# Substitutions in a nanobody against YbgF

The target is the Tol-pal system protein YbgF from an unclassified Candidatus Omnitrophota bacterium, possibly a single domain of it.

Target sequence: MNITKMLIPFLLFPMLVSSCANFQKSSYGSYAEAEKAFSHGKYEKAITGYQDYLEQNPGSNMAVIAEYYIGKSYAAMGRTGEAEKVYRDVIEKYPKSSWADFSQKRLNEIK

Starting nanobody, numbered sequentially like the target: QVQLVESGGGLAKPGGSLRLSCVATGTIYFIYVAGWYRQAPGKDRELVAEITSDGSTNYADSVKGRFTISRDDAKNAVYLQMSDLKSEDTAVYYCNIKRPRSSASGGGLKDYWGQGTRVTVSS

Modelled complex:
């Protein structure tokens, strides 16, 4: 047994000394996990990761992107009612963004 | 930031019907399990009915054949149709929603609870 590893609060010290990336690891990790899942067609997993990111990072620059891709994930699953709700929410929240324009285009394709 | 808003409770006579509704708002997009629990005065909270994302349902024995749970994922809504109400159905009814957490966020399920809606069944 390595007493040194158990006696040092290594989890606290490395996390405190580590950059902001470690402090935000779970939230950025959720976004990265979602991106990977989306690219592999794992749309429920993508939604889960984007949803965790959004809950942990309200108002971030990437929040609109995460929400848009939740809509795209639902659309890819054929769940058009859910996709439509998400796209309308992006348009309402971010009306002057490129993502609102993309969302409107997606809405026009649902029919 | 997730809020569950219950409605549809109230006063009913024995043999009557009520329909409970629960709408989830905020940062919730995928609901894995949704359900209704109830708590009568002086008793523990108990499961009444639940429905998973694949449509599978589970009912307490005491409500089978009288209550029907359903969901509308486009509205993030869960419903409990209560028929043939009995005095022992008197309770506060709570909506519960479970969603998965990403592996990076620790995995497992995250629970959300409503504030409850009162159902009273009396003559």
């Amino acid at each position: 047994m390595n007493i040194t590893k158990m006696l040092i609060p290594f989890l606290l010290f490395p996390m405190l000394v580590s950059s902001c990336a470690n402090f935000q690891k779970s939230s950025y990790g959720s976004y990265a996990e979602a991106e990977k899942a989306f690219s592999h067609g794992k749309y429920e997993k993508a939604i889960t990761g984007y949803q965790d990111y959004l809950e942990q990072n309200p108002g971030s620059n990437m929040a609109v992107i995460a929400e848009y891709y939740i809509g795209k994930s639902y659309a890819a699953m054929g769940r058009t009612g859910e996709a439509e709700k998400v796209y309308r929410d992006v348009i309402e929240k971010y009306p002057k963004s490129s993502w609102a324009d993309f969302s409107q285009k997606r809405l026009n394709e649902i029919k | 930031q997730v809020q569950l808003v219950e409605s549809g409770g109230g006063l009913a006579k024995p043999g009557g019907s009520l329909r409970l509704s629960c709408v989830a708002t905020g940062t919730i997009y995928f609901i894995y399990v949704a359900g209704w629990y109830r708590q009568a005065p002086g008793k523990d909270r108990e499961l009444v009915a639940e429905i998973t994302s694949d449509g599978s349902t589970n009912y307490a024995d005491s409500v089978k054949g009288r209550f029907t749970i359903s969901r509308d994922d486009a509205k993030n809504a869960v419903y409990l149709q209560m028929s043939d109400l009995k005095s022992e159905d008197t309770a506060v009814y709570y909506c519960n929603i479970k969603r998965p957490r990403s592996s990076a966020s620790g995995g497992g399920l995250k629970d959300y609870w409503g504030q409850g809606t009162r159902v009273t069944v009396s003559s």

All structures and binding changes here are computational predictions, not experimental observations.

## 1. Y32P and S56T

Q: The starting design is our first baseline. Neither its Y32, in CDR1, nor its S56, in CDR2, keeps steady contact with the target. With Y32P and S56T, is the binder predicted to become less sticky?

A: Yes, far less sticky, and the model cannot place it reliably. Lost contacts do not explain this. Proline restricts the backbone and may distort CDR1, but the two substitutions cannot be judged separately. The baseline stays.

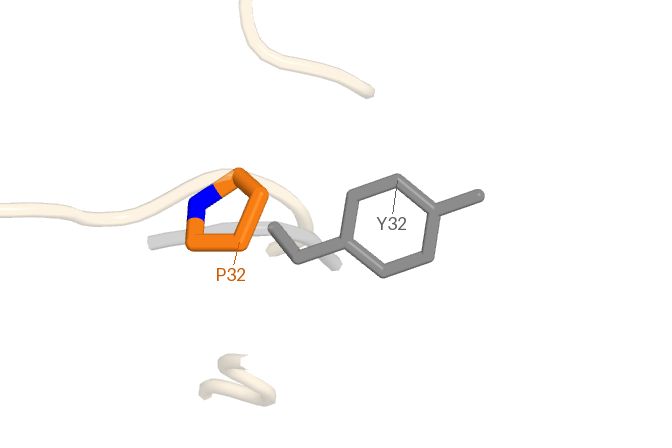
Close-up of Y32P, with no target residue near enough to draw; close-ups show old side chains in gray, new ones in orange and target residues in blue. Throughout, dashed lines are the polar contacts of just the one model drawn; the text goes by what most predictions agree on, which may be fewer bonds.

## 2. R99V and R101L

Q: In CDR3, R99 rests against target Q51 and forms salt bridges with D52 and E55, while R101 only grazes T48 and D52. Identify the predicted impact of R99V with R101L on binding strength.

A: Predicted strength falls sharply, with no dependable binding position. Removing both positive charges beside an acidic surface is the likely cause, though each one's share is unclear. Neither substitution is kept.

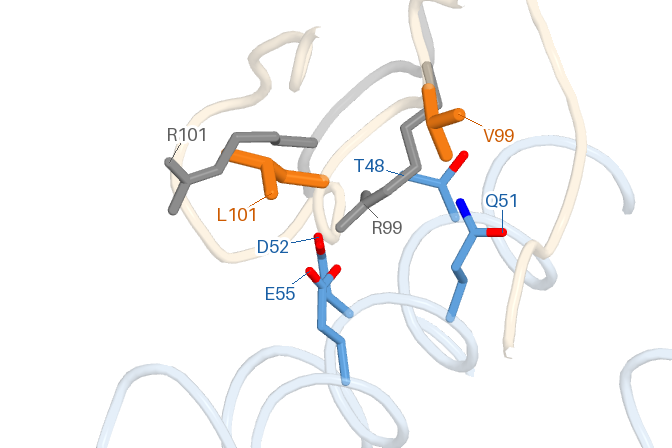
R99V and R101L with target T48, Q51, D52 and E55.

## 3. Y112H

Q: The binder's Y112, in CDR3, hydrogen-bonds to target E55. Does Y112H improve the predicted affinity?

A: No, predicted affinity drops. H112 scarcely reaches E55, although binder K110 now lies against that glutamate. Histidine is probably too short to stand in for the tyrosine hydroxyl, and Y112 stays.

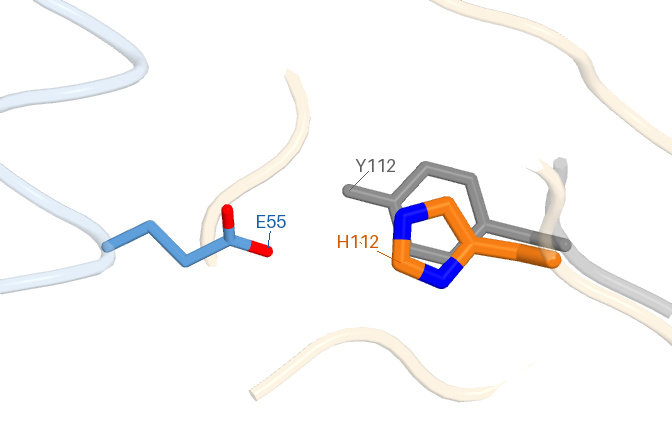
Y112H beside target E55.

## 4. K110Y

Q: K110, also in CDR3, forms a salt bridge with target E55. In what direction, if any, would K110Y move predicted binding?

A: Downward. Y110 only brushes E55. CDR1 shifts too: binder Y29 trades its packing against target L54 and E67 for Y74, and a backbone hydrogen bond to Q51 passes from binder F30 to T27. A neutral ring likely cannot replace the charge pairing, so we keep lysine.

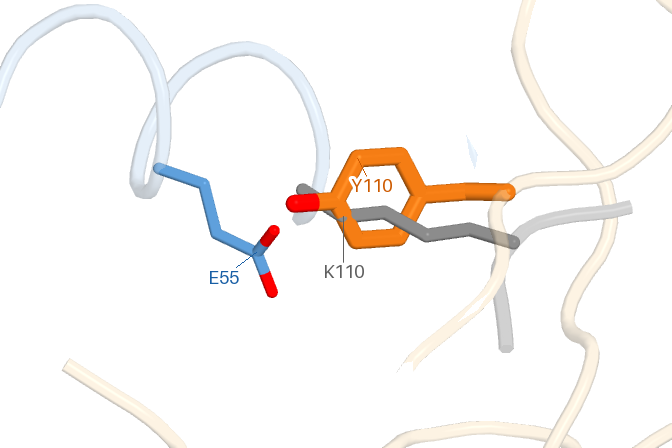
K110Y beside target E55.

## 5. R99L

Q: Consider R99 alone, the CDR3 residue that meets target Q51 and pairs with D52 and E55. With R99L, is the binder expected to become less sticky?

A: Yes, much less sticky, and no convincing complex emerges. Leucine offers a hydrocarbon surface but no charge, which suggests that the salt bridges anchor this loop. The baseline is unchanged.

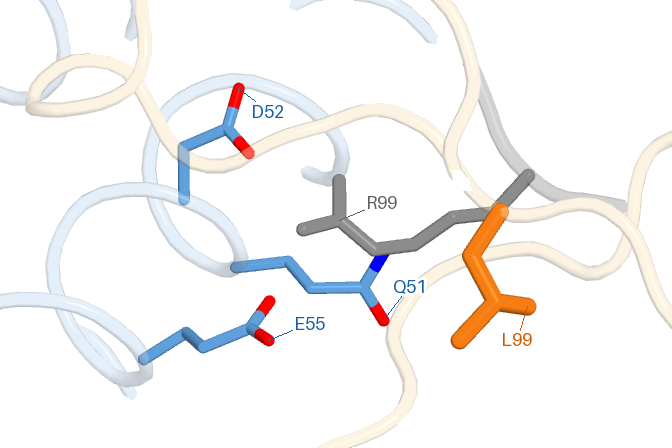
R99L with target Q51, D52 and E55.

## 6. I28H

Q: I28, in CDR1, makes only glancing contact with target Q51. Identify the impact of I28H on computed binding strength.

A: Computed strength decreases. H28 lies against target K85, V86 and D89, hydrogen-bonds to D89 and makes a backbone hydrogen bond to Q51. Binder S105 also gains a bond to D52. However, binder Y29 loses its bonds to Q51 and E67 and its contact with L54. The new contacts apparently do not repay disturbing this neighbor, so I28 remains.

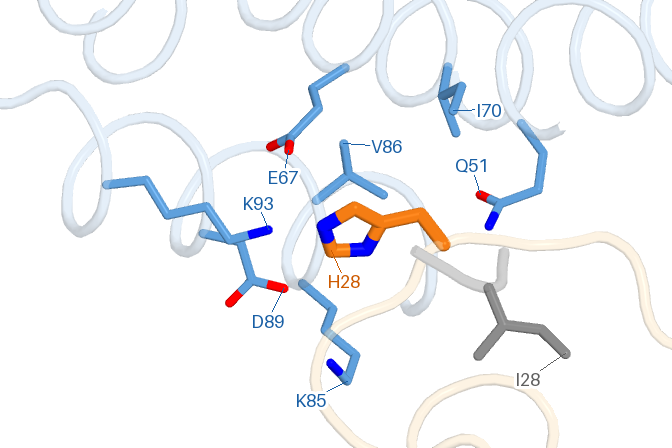
I28H with target Q51, E67, I70, K85, V86, D89 and K93.

## 7. Y29R

Q: Y29, in CDR1, nestles among target Q51, L54, E67, I70 and V86. It hydrogen-bonds to E67 and makes backbone hydrogen bonds with Q51 and Y74. Could you tell me whether Y29R improves predicted affinity?

A: No, predicted affinity drops steeply, and the binder's placement becomes uncertain. Arginine might seem a good partner for E67, but much of this site is nonpolar and probably suits an aromatic ring better than a charge. Y29 stays.

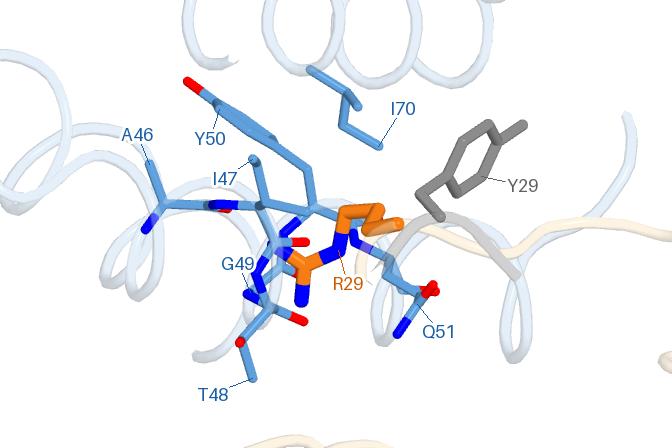
Y29R with target I47, Y50, Q51, I70 and their neighbors.

## 8. Y29T and S103Q

Q: Binder Y29 occupies that same site around target I70 and V86, while S103, in CDR3, makes a backbone hydrogen bond to target E33. Which way, if any, would Y29T with S103Q move modelled binding?

A: Far downward, with no trustworthy arrangement of the two proteins. Threonine is probably too small to fill the tyrosine's place, although S103Q may also contribute. Both are discarded.

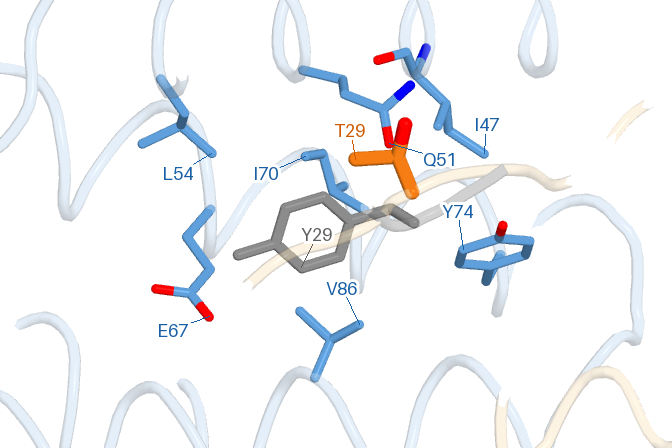
Y29T with target I47, Q51, L54, E67, I70, Y74 and V86.

## 9. S102L

Q: S102, in CDR3, hydrogen-bonds to target S30 and D52, with a backbone bond to D52 as well. Does S102L make the binder less sticky in the prediction?

A: Yes, less sticky. L102 keeps the backbone bond and presses against target E33, K45, T48 and G49, but it has no hydroxyl. Binder S103 and A104 lose their backbone bonds to E33, and S105 its bond to S30. The bulkier side chain seems to push the loop out of its polar network, so serine stays.

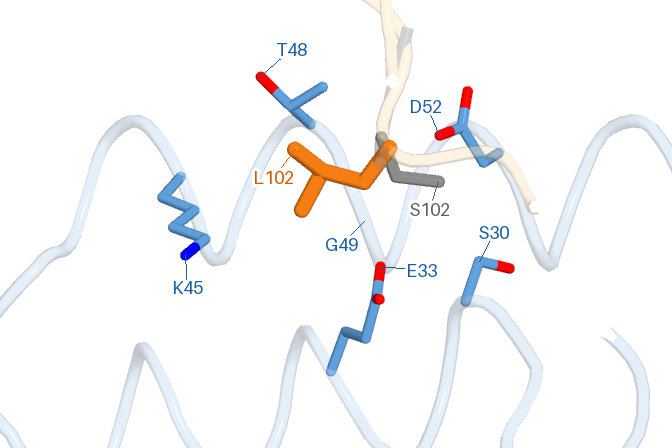
S102L with target S30, E33, K45, T48, G49 and D52.

## 10. T27V and F30K

Q: In CDR1, T27 lightly brushes target Q51, L54 and E55. F30 leans on E44 and makes a backbone hydrogen bond to Q51. Identify the expected impact of T27V with F30K on binding strength.

A: Expected strength decreases greatly, and the model settles on no reliable complex. Lysine could in principle pair with E44, but losing a hydrophobic side chain beside target I47 and Y74 may cost more. T27V could share the blame, and neither is kept.

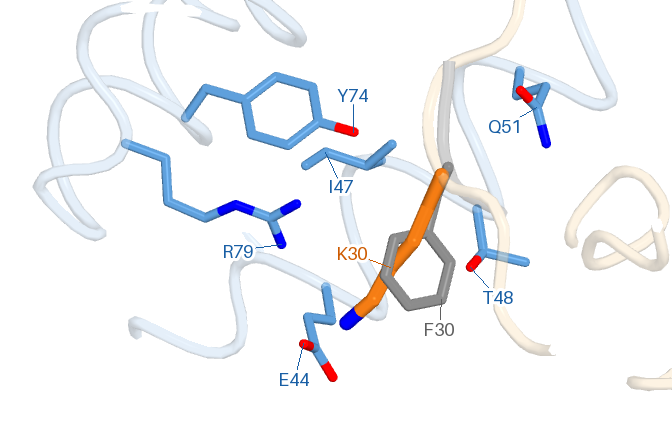
F30K with target E44, I47, T48, Q51, Y74 and R79.

## 11. R101H

Q: R101, in CDR3, has only marginal contact with target T48 and D52. Would you tell me whether R101H improves computed affinity?

A: No, computed affinity drops. H101 gains a hydrogen bond to D52. Meanwhile binder Y29 moves its packing from target L54 and E67 to I47 and Y74, and T27 replaces F30 in bonding to Q51. The contacts give no clear explanation, though arginine's charge may help near this acidic surface even without a salt bridge. R101 remains.

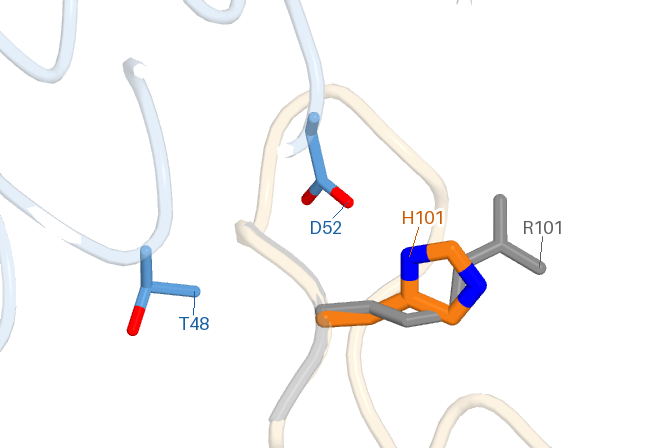
R101H with target T48 and D52.

## 12. F30L and P100S

Q: F30, in CDR1, contacts target E44 and makes a backbone bond to Q51, while P100, in CDR3, rests on T48. In what direction, if any, would F30L with P100S move predicted binding?

A: Upward, and this variant becomes the baseline. L30 fits against target E44, I47 and Y74, with a backbone hydrogen bond to Y74, while S100 hardly meets T48. Binder Y29 leaves L54 and E67 for I47 and Y74, and T27 gains a backbone bond to Q51.

A similar shift accompanied R101H, so it is unlikely to explain the gain by itself. Leucine may fit the nonpolar patch better, or serine may relax CDR3; this pair cannot tell us which.

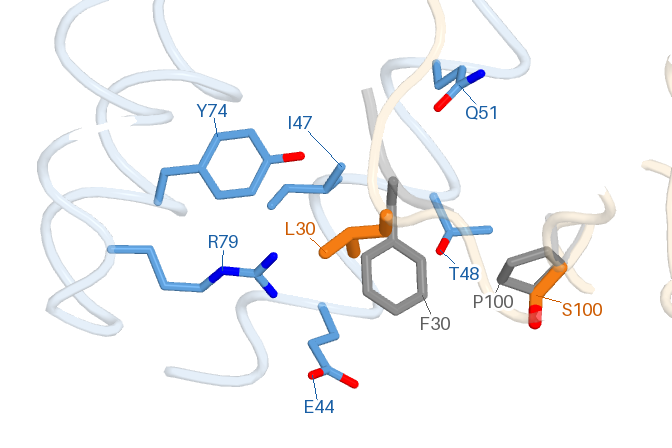
F30L and P100S with target E44, I47, T48, Q51, Y74 and R79.

## 13. L30H

Q: The baseline's L30 now sits against target E44, I47 and Y74 and makes a backbone bond to Y74. With L30H, is the binder predicted to become less sticky?

A: Yes, far less sticky. H30 keeps the E44 contact and the backbone bond but loses the packing against I47 and Y74. Binder Y29 regains its hydrogen bond to E67, which does not compensate. Position 30 appears to need a nonpolar side chain, and leucine stays.

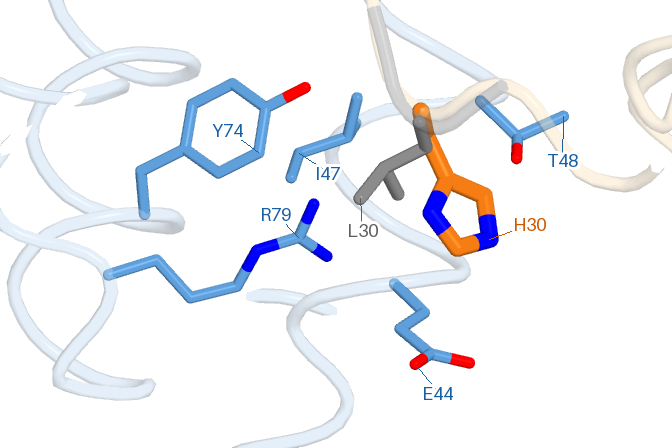
L30H with target E44, I47, T48, Y74 and R79.

## 14. I28D and R101H

Q: I28, in CDR1, just grazes target Q51, and R101, in CDR3, skims T48, D52 and Q56. Identify the impact of I28D with R101H on modelled binding strength.

A: Modelled strength decreases heavily, leaving no credible binding position. Together the substitutions make the binder more negative opposite an acidic surface, a plausible cause. R101H alone did less harm, but on the earlier baseline, so the aspartate's share is uncertain. Neither is carried forward.

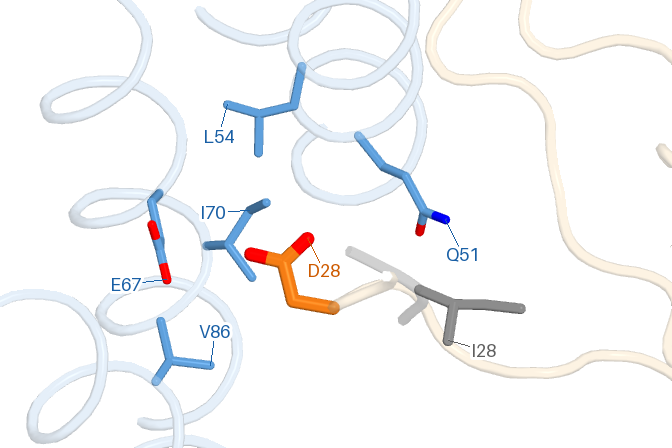
I28D with target Q51, L54, E67, I70 and V86.

## 15. R99L

Q: In the baseline carrying L30 and S100, R99 still meets target Q51 and forms salt bridges with D52 and E55. Does R99L improve predicted affinity here?

A: No, predicted affinity again drops sharply, and the binder cannot be positioned with confidence. The same result in both backgrounds supports the idea that this charge pairing is central. R99 stays.

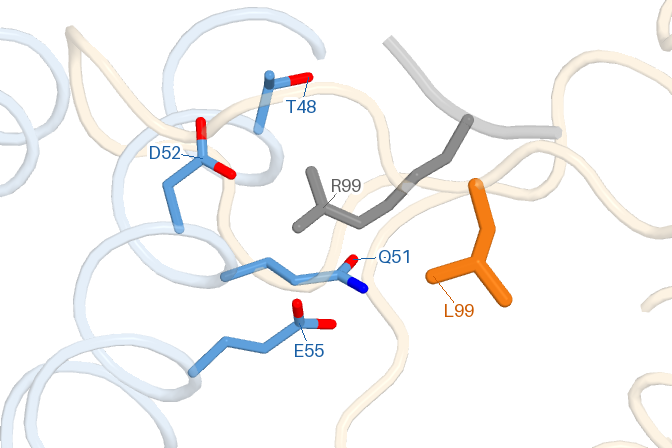
R99L with target T48, Q51, D52 and E55.

## 16. S103T

Q: S103, in CDR3, makes a backbone hydrogen bond to target E33. In what direction, if any, would S103T move computed binding?

A: Upward, and the substitution is kept. T103 retains the same bond. Elsewhere, the binder's framework A74 gains a backbone hydrogen bond to target K85, Y112 settles against E55, and T27 loses its bond to Q51. The local contacts do not explain the gain, though threonine's branched side chain may steady the loop.

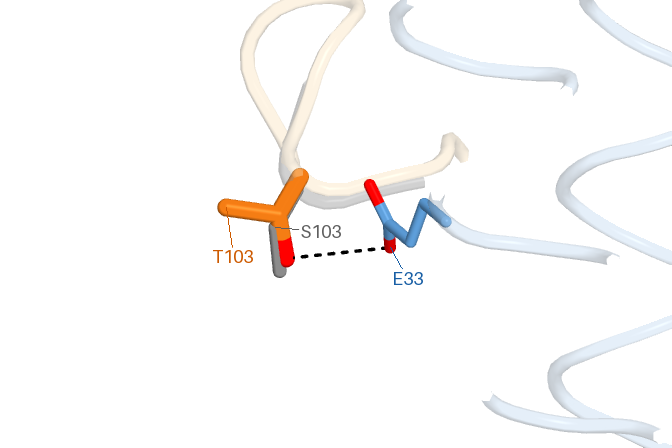
S103T beside target E33.

## The resulting design and its lessons

The best design carries F30L, P100S and S103T. It is predicted to bind far better than the starting nanobody, and its interface is modelled with confidence.

Final sequence: QVQLVESGGGLAKPGGSLRLSCVATGTIYLIYVAGWYRQAPGKDRELVAEITSDGSTNYADSVKGRFTISRDDAKNAVYLQMSDLKSEDTAVYYCNIKRSRSTASGGGLKDYWGQGTRVTVSS

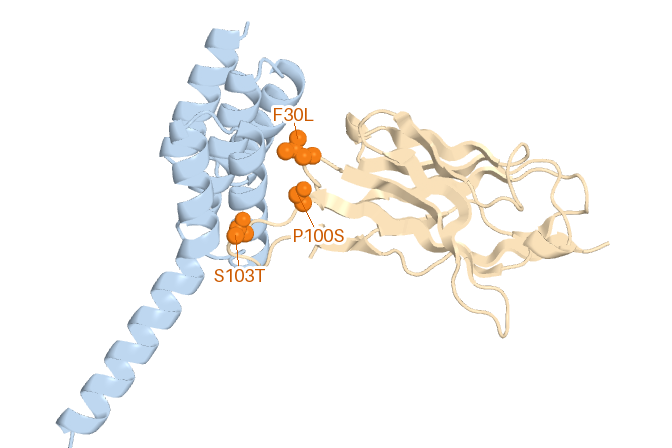
The whole final complex, with the target in pale blue, the binder in pale orange and the side chains that differ from the start as orange spheres.

The predictions favor a binder that serves two kinds of surface on the target's helices. The first is largely nonpolar and is met by CDR1. It suits a large aromatic residue at position 29, where tyrosine lies among target I47, Q51, I70, Y74 and V86, and a hydrophobic one at position 30, where leucine covers E44, I47 and Y74.

The second is acidic and polar, and is met by CDR3. Here the predictions favor R99 pairing with target D52 and E55, K110 pairing with E55, and Y112 reaching E55 with a hydrogen bond. They also favor keeping R101 nearby. Small residues suit the loop's tip: S102 bonds to target S30 and D52, T103 and A104 make backbone bonds to E33, and S105 bonds to S30 and Q56.

The changes to avoid, by these predictions, are removing positive charge from CDR3, putting bulk at position 102, and replacing the side chains at 29 and 30 with charged or more polar ones. Added contacts, as at positions 28 and 102, are not favored when they come at the expense of a neighbor's hydrogen bonds.